# Mutating a minibinder against a DUF4364 protein

The starting design is a 66-residue helical minibinder, and its target is a DUF4364 domain-containing protein from Acetoanaerobium, possibly just one domain of it.

Target: MFEKSSEELALNKLYILYILNKMQLPLTNGQITNIFIENDLLDYFSLQEYLYQLKEAELVNLTNKNNLDYYSISEKGKIALNYFTNRIDSDKKESLDIFVHKNKENIIRDREVKAEFKKLADGQFDVKLEIIDNNRPYISISLNVPTNKTANIIAENWKNNASNLYSSIIETLIKKP

Starting binder: MPSAEEKAEYLLALYYGTFTGEDRAEFDELRRRFAALRHMSGPEREREARRILERLSELIERHAAQ

Folding the sequences together gives this model.
């Protein structure tokens, strides 16, 4: 018979959780599909079924922003992934890490990253940092800083590393002591 | 260190939708038993959670051997 075993199905769901956890960015269905289909990891219909099952089991969150559905790993999903992580071969983890690295850069390249600053009347600087996806701000930060040098460093680092900075901000804000 | 209840919860979540036929019926019954834990407490709840976990593990191992 052509049916995959329950263990194989469960393992494929773990691959999805692993990638979502490492990406540290909410992803659209299309973005997830591109990662798995372009790398011959799963067929399209299986992937959709797994995403549905993961959502129903509360291992992933589905958030609607600007009429698009975004997937991210839930706290329950992170804990489950950590519990089952030894079922994923180390060689497979290395392979998945390569796919994450490649696709994270592609996703950031396709998003508009903005960093601007202007001098205020009191001599301080207003710095605006954004990541925009599908014409909607994914994150928008305003900072007041005392010098042009500091404003420029912040803006340049955002332009060069927005994805990692976004992930660090979110991780810090949701982390418990 | 996840408790037996936490382990059962994670297995139920991971294997949701993966079984068919009679195995699906058994899995669904274990899901119902797990949900019923909210009406139990103390040592009784711990024992039931361990029984659920044992049955889930047996169900999963049966499929892994095929």
């Amino acid at each position: 018979m052509f049916e995959k075993s329950s263990e194989e199905l469960a393992l494929n769901k773990l691959y999805i959780l692993y990638i979502l956890n490492k990406m540290q960015l909410p992803l659209t269905n299309g973005q997830i599909t591109n990662i798995f289909i372009e790398n011959d990891l799963l067929d399209y219909f299986s992937l959709q079924e797994y995403l549905y099952q993961l959502k129903e089991a509360e291992l992933v969150n589905l958030t609607n922003k600007n009429n698009l559905d975004y997937y991210s790993i839930s706290e329950k999903g992170k804990i489950a992934l950590n519990y089952f992580t030894n079922r994923i071969d180390s060689d497979k983890k290395e392979s998945l890490d390569i796919f994450v690295h490649k696709n994270k850069e592609n996703i950031i390249r396709d998003r508009e990253v903005k960093a601007e600053f202007k001098k205020l009347a009191d001599g301080q600087f207003d710095v605006k940092l954004e990541i925009i996806d599908n014409n909607r701000p994914y994150i928008s930060i305003s900072l007041n800083v005392p010098t042009n040098k500091t404003a420029n460093i912040i803006a340049e680092n955002w332009k060069n590393n927005a994805s990692n900075l976004y992930s660090s901000i979110i991780e810090t804000l949701i982390k418990k002591p | 260190m996840p408790s037996a209840e936490e382990k059962a919860e994670y297995l139920l979540a991971l294997y949701y939708g993966t079984f068919t036929g009679e195995d699906r019926a058994e899995f669904d019954e274990l899901r119902r038993r797990f949900a019923a834990l909210r009406h139990m407490s103390g040592p009784e709840r711990e024992r039931e959670a361990r029984r659920i976990l044992e049955r889930l593990s047996e169900l999963i191992e049966r499929h892994a051997a095929q």

The binder lays its first helix across a mostly helical site. Its Tyr10, Leu11 and Leu14 gather around target Phe84, while its Glu9 forms a salt bridge with target Lys76. The following loop reaches target Ser6, Leu9 and Lys13, and the third helix also touches Ser6.

The structures here are computed, and every effect on binding comes from a calculation rather than an experiment. Each candidate is made from the current lead, the best design so far, and compared with it.

1. What does K7T do in the first helix? Predicted affinity is about the same, so the starting design stays. Threonine rests against target Tyr83 just as lysine does, suggesting that this contact needs neither a long side chain nor a positive charge.

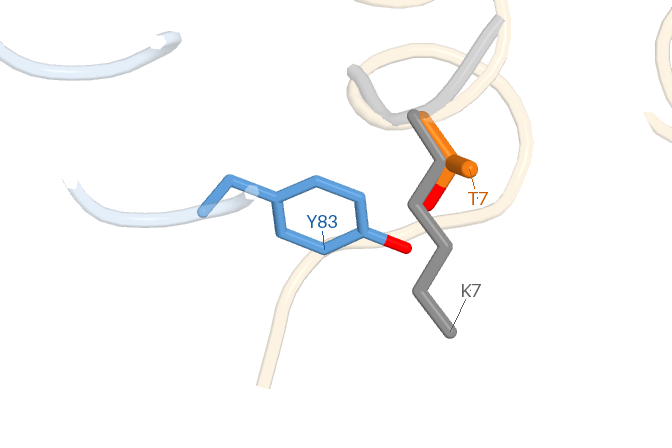
K7T beside target Tyr83, with the old side chain in gray, the new one in orange and target residues in blue. These views use one predicted model apiece and draw its polar contacts as dashes; the description keeps to bonds found in a majority of the models.

2. How does Y10D fare, one turn along? It is predicted to weaken binding and is set aside. The tyrosine lies against target Ile79, Tyr83 and Phe84, whereas the aspartate candidate cannot be placed reliably. Burying a carboxylate among these largely nonpolar side chains would probably be costly.

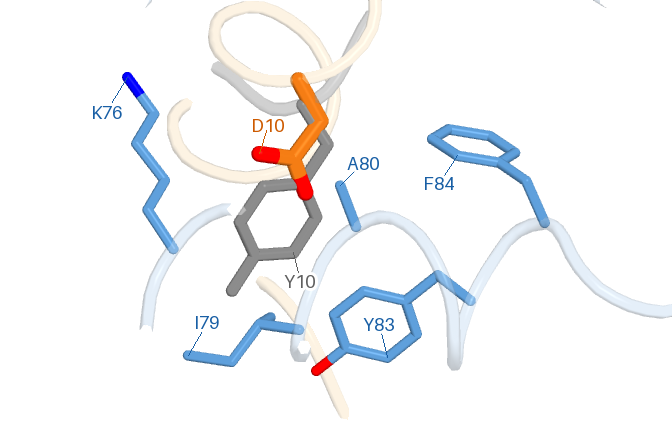
Y10D with target Lys76, Ile79, Ala80, Tyr83 and Phe84.

3. What happens with A13W, also in the first helix? Predicted affinity is essentially unchanged, and alanine stays. Tryptophan keeps alanine's contact with target Leu59 and extends to Lys76 and Ile79. However, binder Glu9 loses its salt bridge to Lys76, and binder Tyr16 leaves target Gln53. The gains and losses may simply cancel.

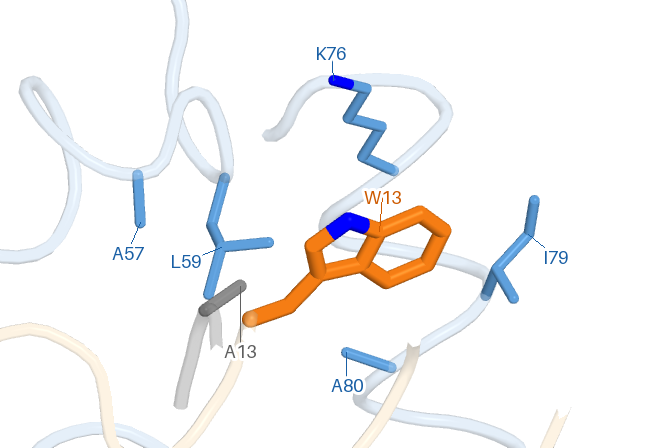
A13W with target Ala57, Leu59, Lys76, Ile79 and Ala80.

4. And A13L, at the same position? Predicted affinity is lower, so the lead stands. Alanine's contact with target Leu59 gives way to an uncertain binding mode. Size alone cannot be the reason, since the larger tryptophan is tolerated. Perhaps a flat ring fits where a branched chain does not.

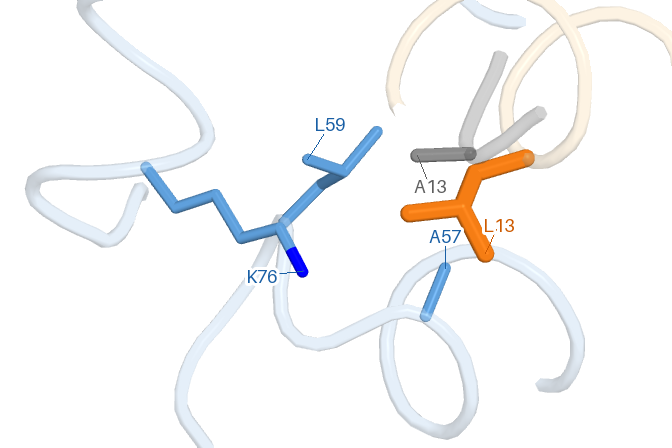
A13L with target Ala57, Leu59 and Lys76.

5. What comes of L14W/T18L, spanning helix and loop? The pair is predicted to weaken binding and is dropped. In the lead, binder Leu14 nestles among target Ala10, Leu14 and Phe84, and binder Thr18 touches target Ser6 and Leu9. The candidate has no dependable placement. Tryptophan may crowd its pocket, or leucine may disturb the loop, but the effects cannot be separated.

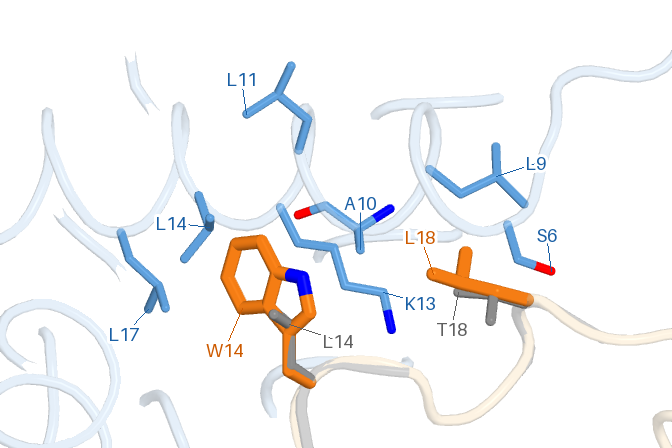
L14W/T18L laid onto the earlier design's pose, with target Ser6, Leu9, Ala10, Leu11, Lys13, Leu14 and Leu17.

6. Where does Y10A leave the design? Predicted affinity is higher, making this the current lead. Alanine keeps tyrosine's contacts with target Tyr83 and Phe84 and trades Ile79 for Ala80. A methyl group may let the helices settle closer together. Aspartate is also smaller than tyrosine, so being nonpolar seems to matter alongside being small.

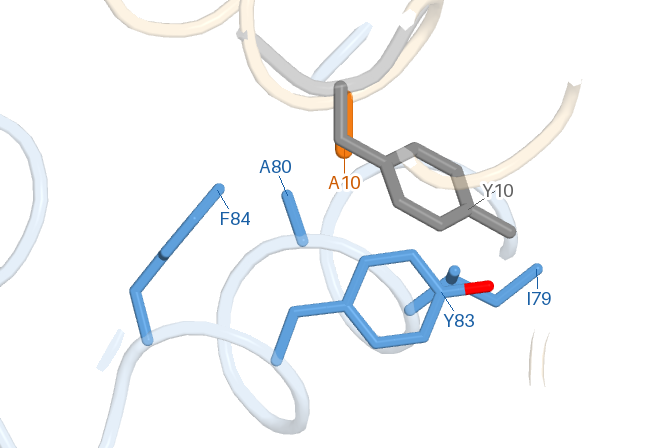
Y10A with target Ile79, Ala80, Tyr83 and Phe84.

7. What is the effect of Y15F/T18V? Together they lower predicted affinity, and neither is kept. Binder Tyr15 hydrogen-bonds to target Glu7 and Arg87 in the starting model, while Thr18 lies by target Ser6 and Leu9. Each mutation takes away a hydroxyl, and the resulting pose is uncertain. Lost polar interactions are a plausible cause, though either position could be responsible.

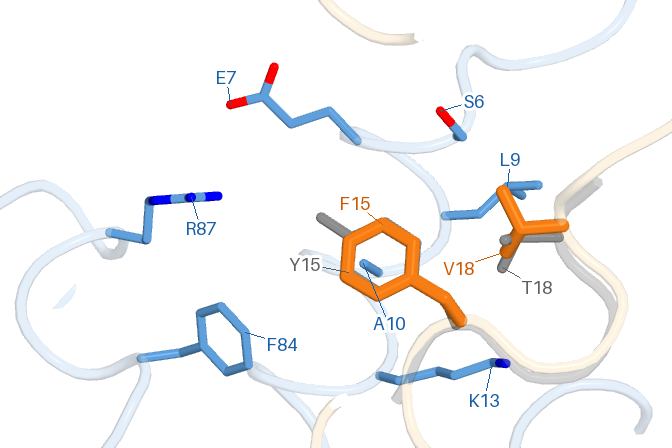
Y15F/T18V with target Ser6, Glu7, Leu9, Ala10, Lys13, Phe84 and Arg87.

8. How does K7T/G17N compare? This pair is predicted to strengthen binding, and both mutations carry forward. Thr7 sits against target Tyr83, which lysine only grazes in the outgoing lead. Gly17 brushes target Gln53, but Asn17 finds no consistent partner. Nearby, binder Pro2 and Ala10 shift from Tyr83 to Ile79, binder Leu11 gains Tyr83, and binder Leu14 loses target Ala10. The helix appears to reseat. K7T alone was neutral in an earlier background, which is not enough to assign credit here.

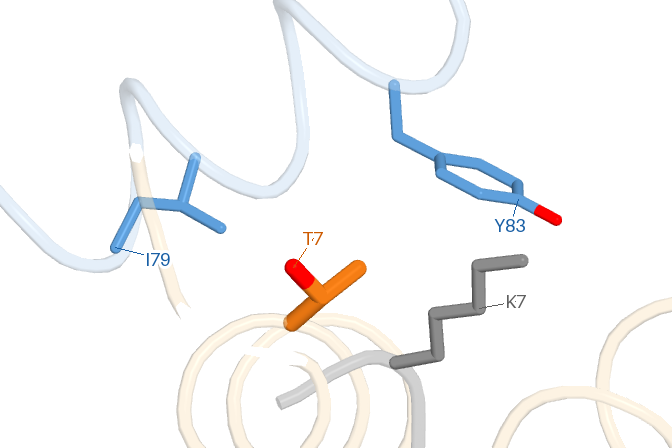
K7T with target Ile79 and Tyr83.

9. What about F19V/A64V, in the loop and third helix? Predicted affinity falls, and the lead is retained. Val19 gives up phenylalanine's contact with target Ser6, while Val64 keeps alanine's contact with target Glu7 and adds a backbone hydrogen bond to it. Other contacts appear at target Gln53, Ile79 and Tyr83, but binder Leu14 loses both Phe84 and its backbone hydrogen bond to Lys13. Loosening that central residue may outweigh the additions.

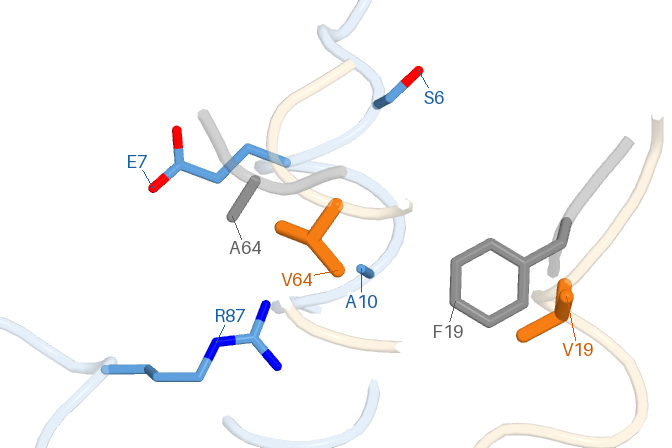
F19V/A64V with target Ser6, Glu7, Ala10 and Arg87.

10. What does valine do in A13V? Predicted affinity is far lower, so Ala13 remains. The model no longer settles on a trustworthy complex in which to examine the contact with target Leu59. Valine branches right beside the backbone and is a poorer helix former than alanine. With the leucine and tryptophan results, this hints that shape matters more here than volume.

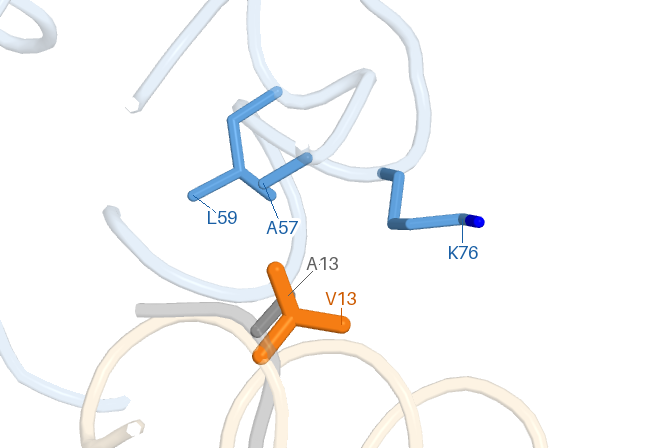
A13V with target Ala57, Leu59 and Lys76.

11. How does E6F play out near the start of the first helix? It is predicted to weaken binding sharply and is discarded. Glutamate only skims target Ile79, yet with phenylalanine the whole placement becomes doubtful. So light a contact does not explain so large a drop.

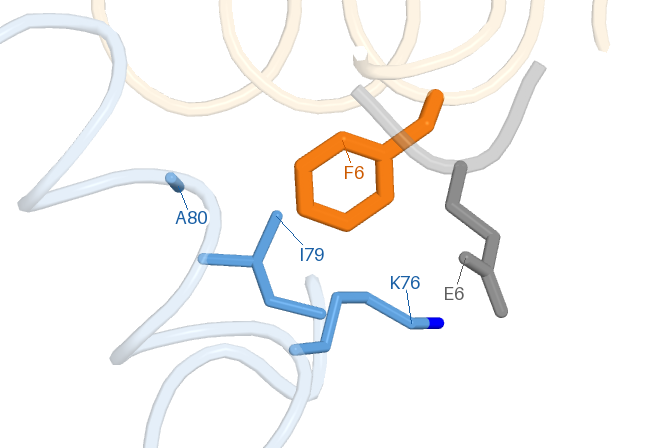
E6F with target Lys76, Ile79 and Ala80.

12. What follows from E6Q/H63A? Predicted affinity rises, and the pair becomes the current lead. Gln6 skims target Ile79 much as glutamate does. His63 touches and hydrogen-bonds to target Ser6, whereas Ala63 hardly reaches it. The contacts offer no clear reason for the gain. Removing a charge or trimming bulk could help, but neither mutation is tested alone.

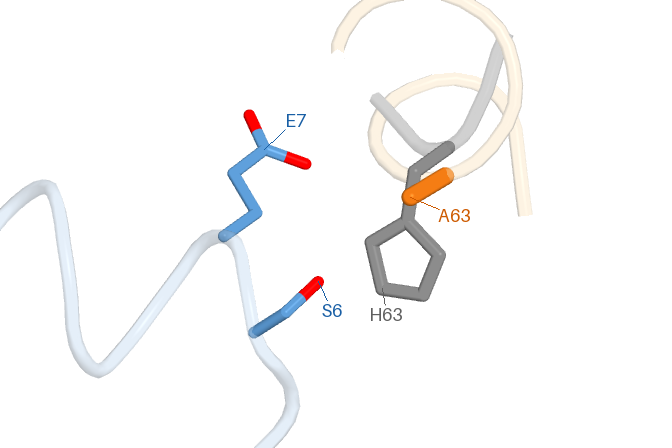
H63A with target Ser6 and Glu7.

13. What does P2R/L14R bring? Predicted affinity is much lower, and the candidate is rejected. In the lead, Pro2 touches target Ile79, and binder Leu14 sits among target Lys13, Leu14, Leu59, Ala80 and Phe84. The candidate adopts a different pose, with Arg14 against target Phe45 and Arg2 faintly touching Ile37 and Asp40. A charge in the hydrophobic pocket is a likely cause, although Arg2 may contribute.

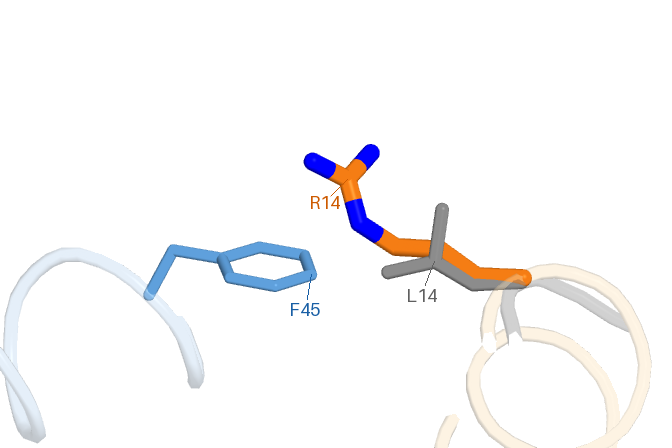
L14R with target Phe45, the old binder laid onto the new pose.

14. What does S57I do in the third helix? The mutation is predicted to strengthen binding and joins the lead. Serine hydrogen-bonds to target Tyr83, while isoleucine makes a nonpolar contact with the same residue. Covering the aromatic ring seems to be worth more than a hydrogen bond that water could also supply.

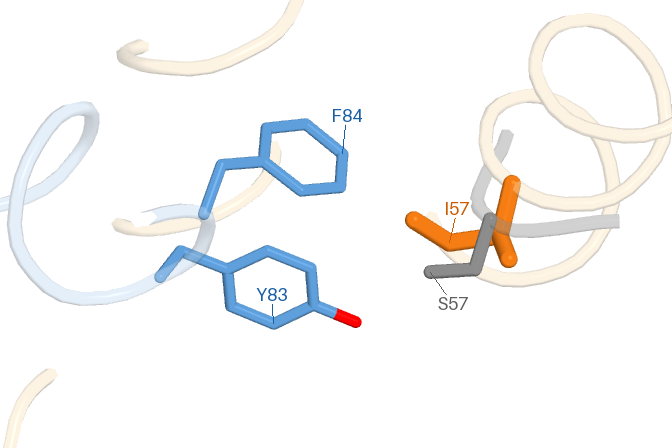
S57I with target Tyr83 and Phe84.

15. How does L14F fare by itself? Predicted affinity is lower, so leucine stays. Phenylalanine preserves leucine's contacts and the backbone hydrogen bond to target Lys13, adding target Ala10 and Leu17. Meanwhile, binder Thr18 loses target Leu9, and binder Ala64 loses target Glu7. The larger ring may fill the pocket at the price of prying nearby surfaces apart.

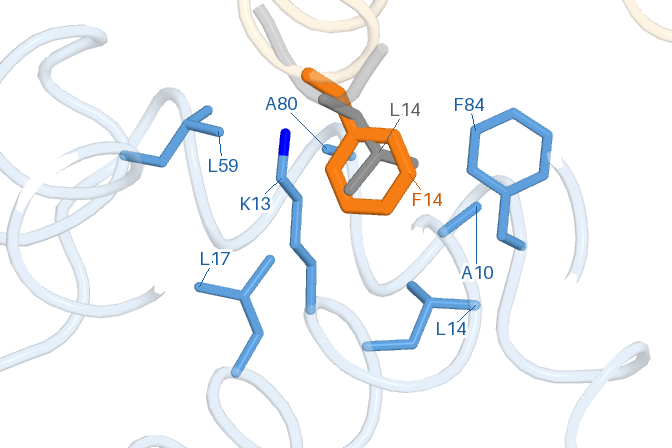
L14F with target Ala10, Lys13, Leu14, Leu17, Leu59, Ala80 and Phe84.

16. And L11A, in the middle of the first helix? Predicted affinity is higher, and the mutation is kept. Leucine touches target Tyr83 and Phe84, but alanine touches only Phe84. Binder Leu53 now reaches Tyr83, and Ile57 reaches Phe84, suggesting that the smaller side chain makes room for the third helix. Binder Leu14 trades target Ala80 for Ala10, and Tyr15 loses its hydrogen bond to target Arg87, apparently an affordable loss.

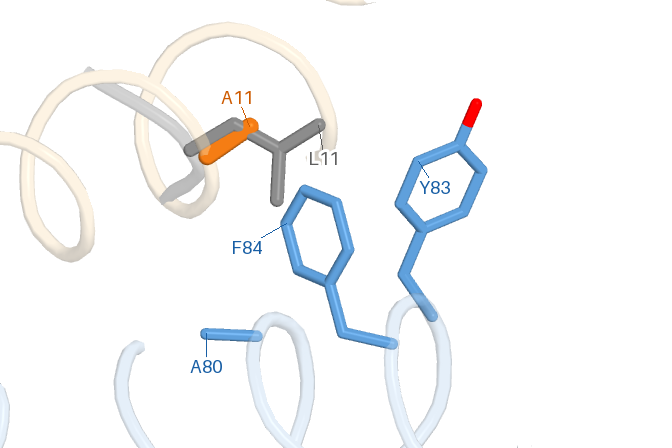
L11A with target Ala80, Tyr83 and Phe84.

The best design overall carries E6Q/K7T/Y10A/L11A/G17N/S57I/H63A. Its predicted affinity is far higher than that of the starting design, and its interface is modelled with confidence.

Final binder: MPSAEQTAEAALALYYNTFTGEDRAEFDELRRRFAALRHMSGPEREREARRILERLIELIERAAAQ

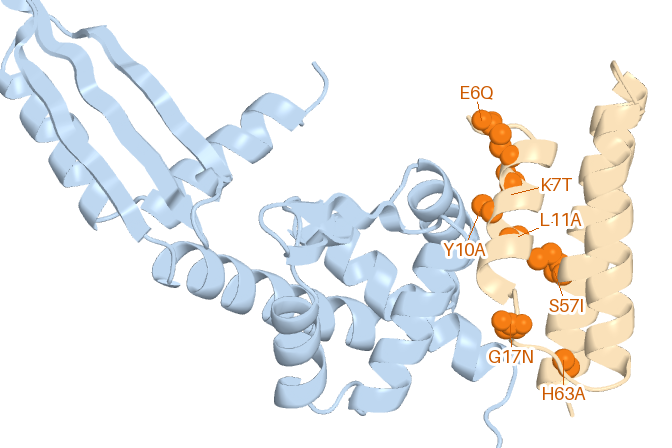
The final complex, with the target in pale blue, the binder in pale orange and side chains that differ from the start as orange spheres.

So what does this target want? The predictions favor leucine at binder position 14, seated among target Ala10, Lys13, Leu14, Leu59 and Phe84, with its backbone hydrogen-bonded to Lys13. They favor alanines at binder positions 10 and 11, facing the helix that runs from target Lys76 to Phe84. Isoleucine is preferred to serine at binder position 57, where it joins Leu53 and Ile60 in covering target Tyr83 and Phe84. Alanine suffices at binder position 13, beside target Leu59, though tryptophan is tolerated.

Around this core, the favored design keeps binder Glu9 paired with target Lys76, Tyr15 hydrogen-bonded to target Glu7, and the Tyr16 backbone bonded to target Lys13. Binder Thr18 and Phe19 stay against target Ser6. These residues are never mutated singly, so their individual worth is less certain.

The predictions argue against aspartate at binder position 10, leucine or valine at 13, and phenylalanine at 6 or 14. Tryptophan and arginine at 14 are suspect too, though each is tested only in a pair. Overall, the models favor a close, mostly nonpolar fit between helices over extra bulk in the first helix.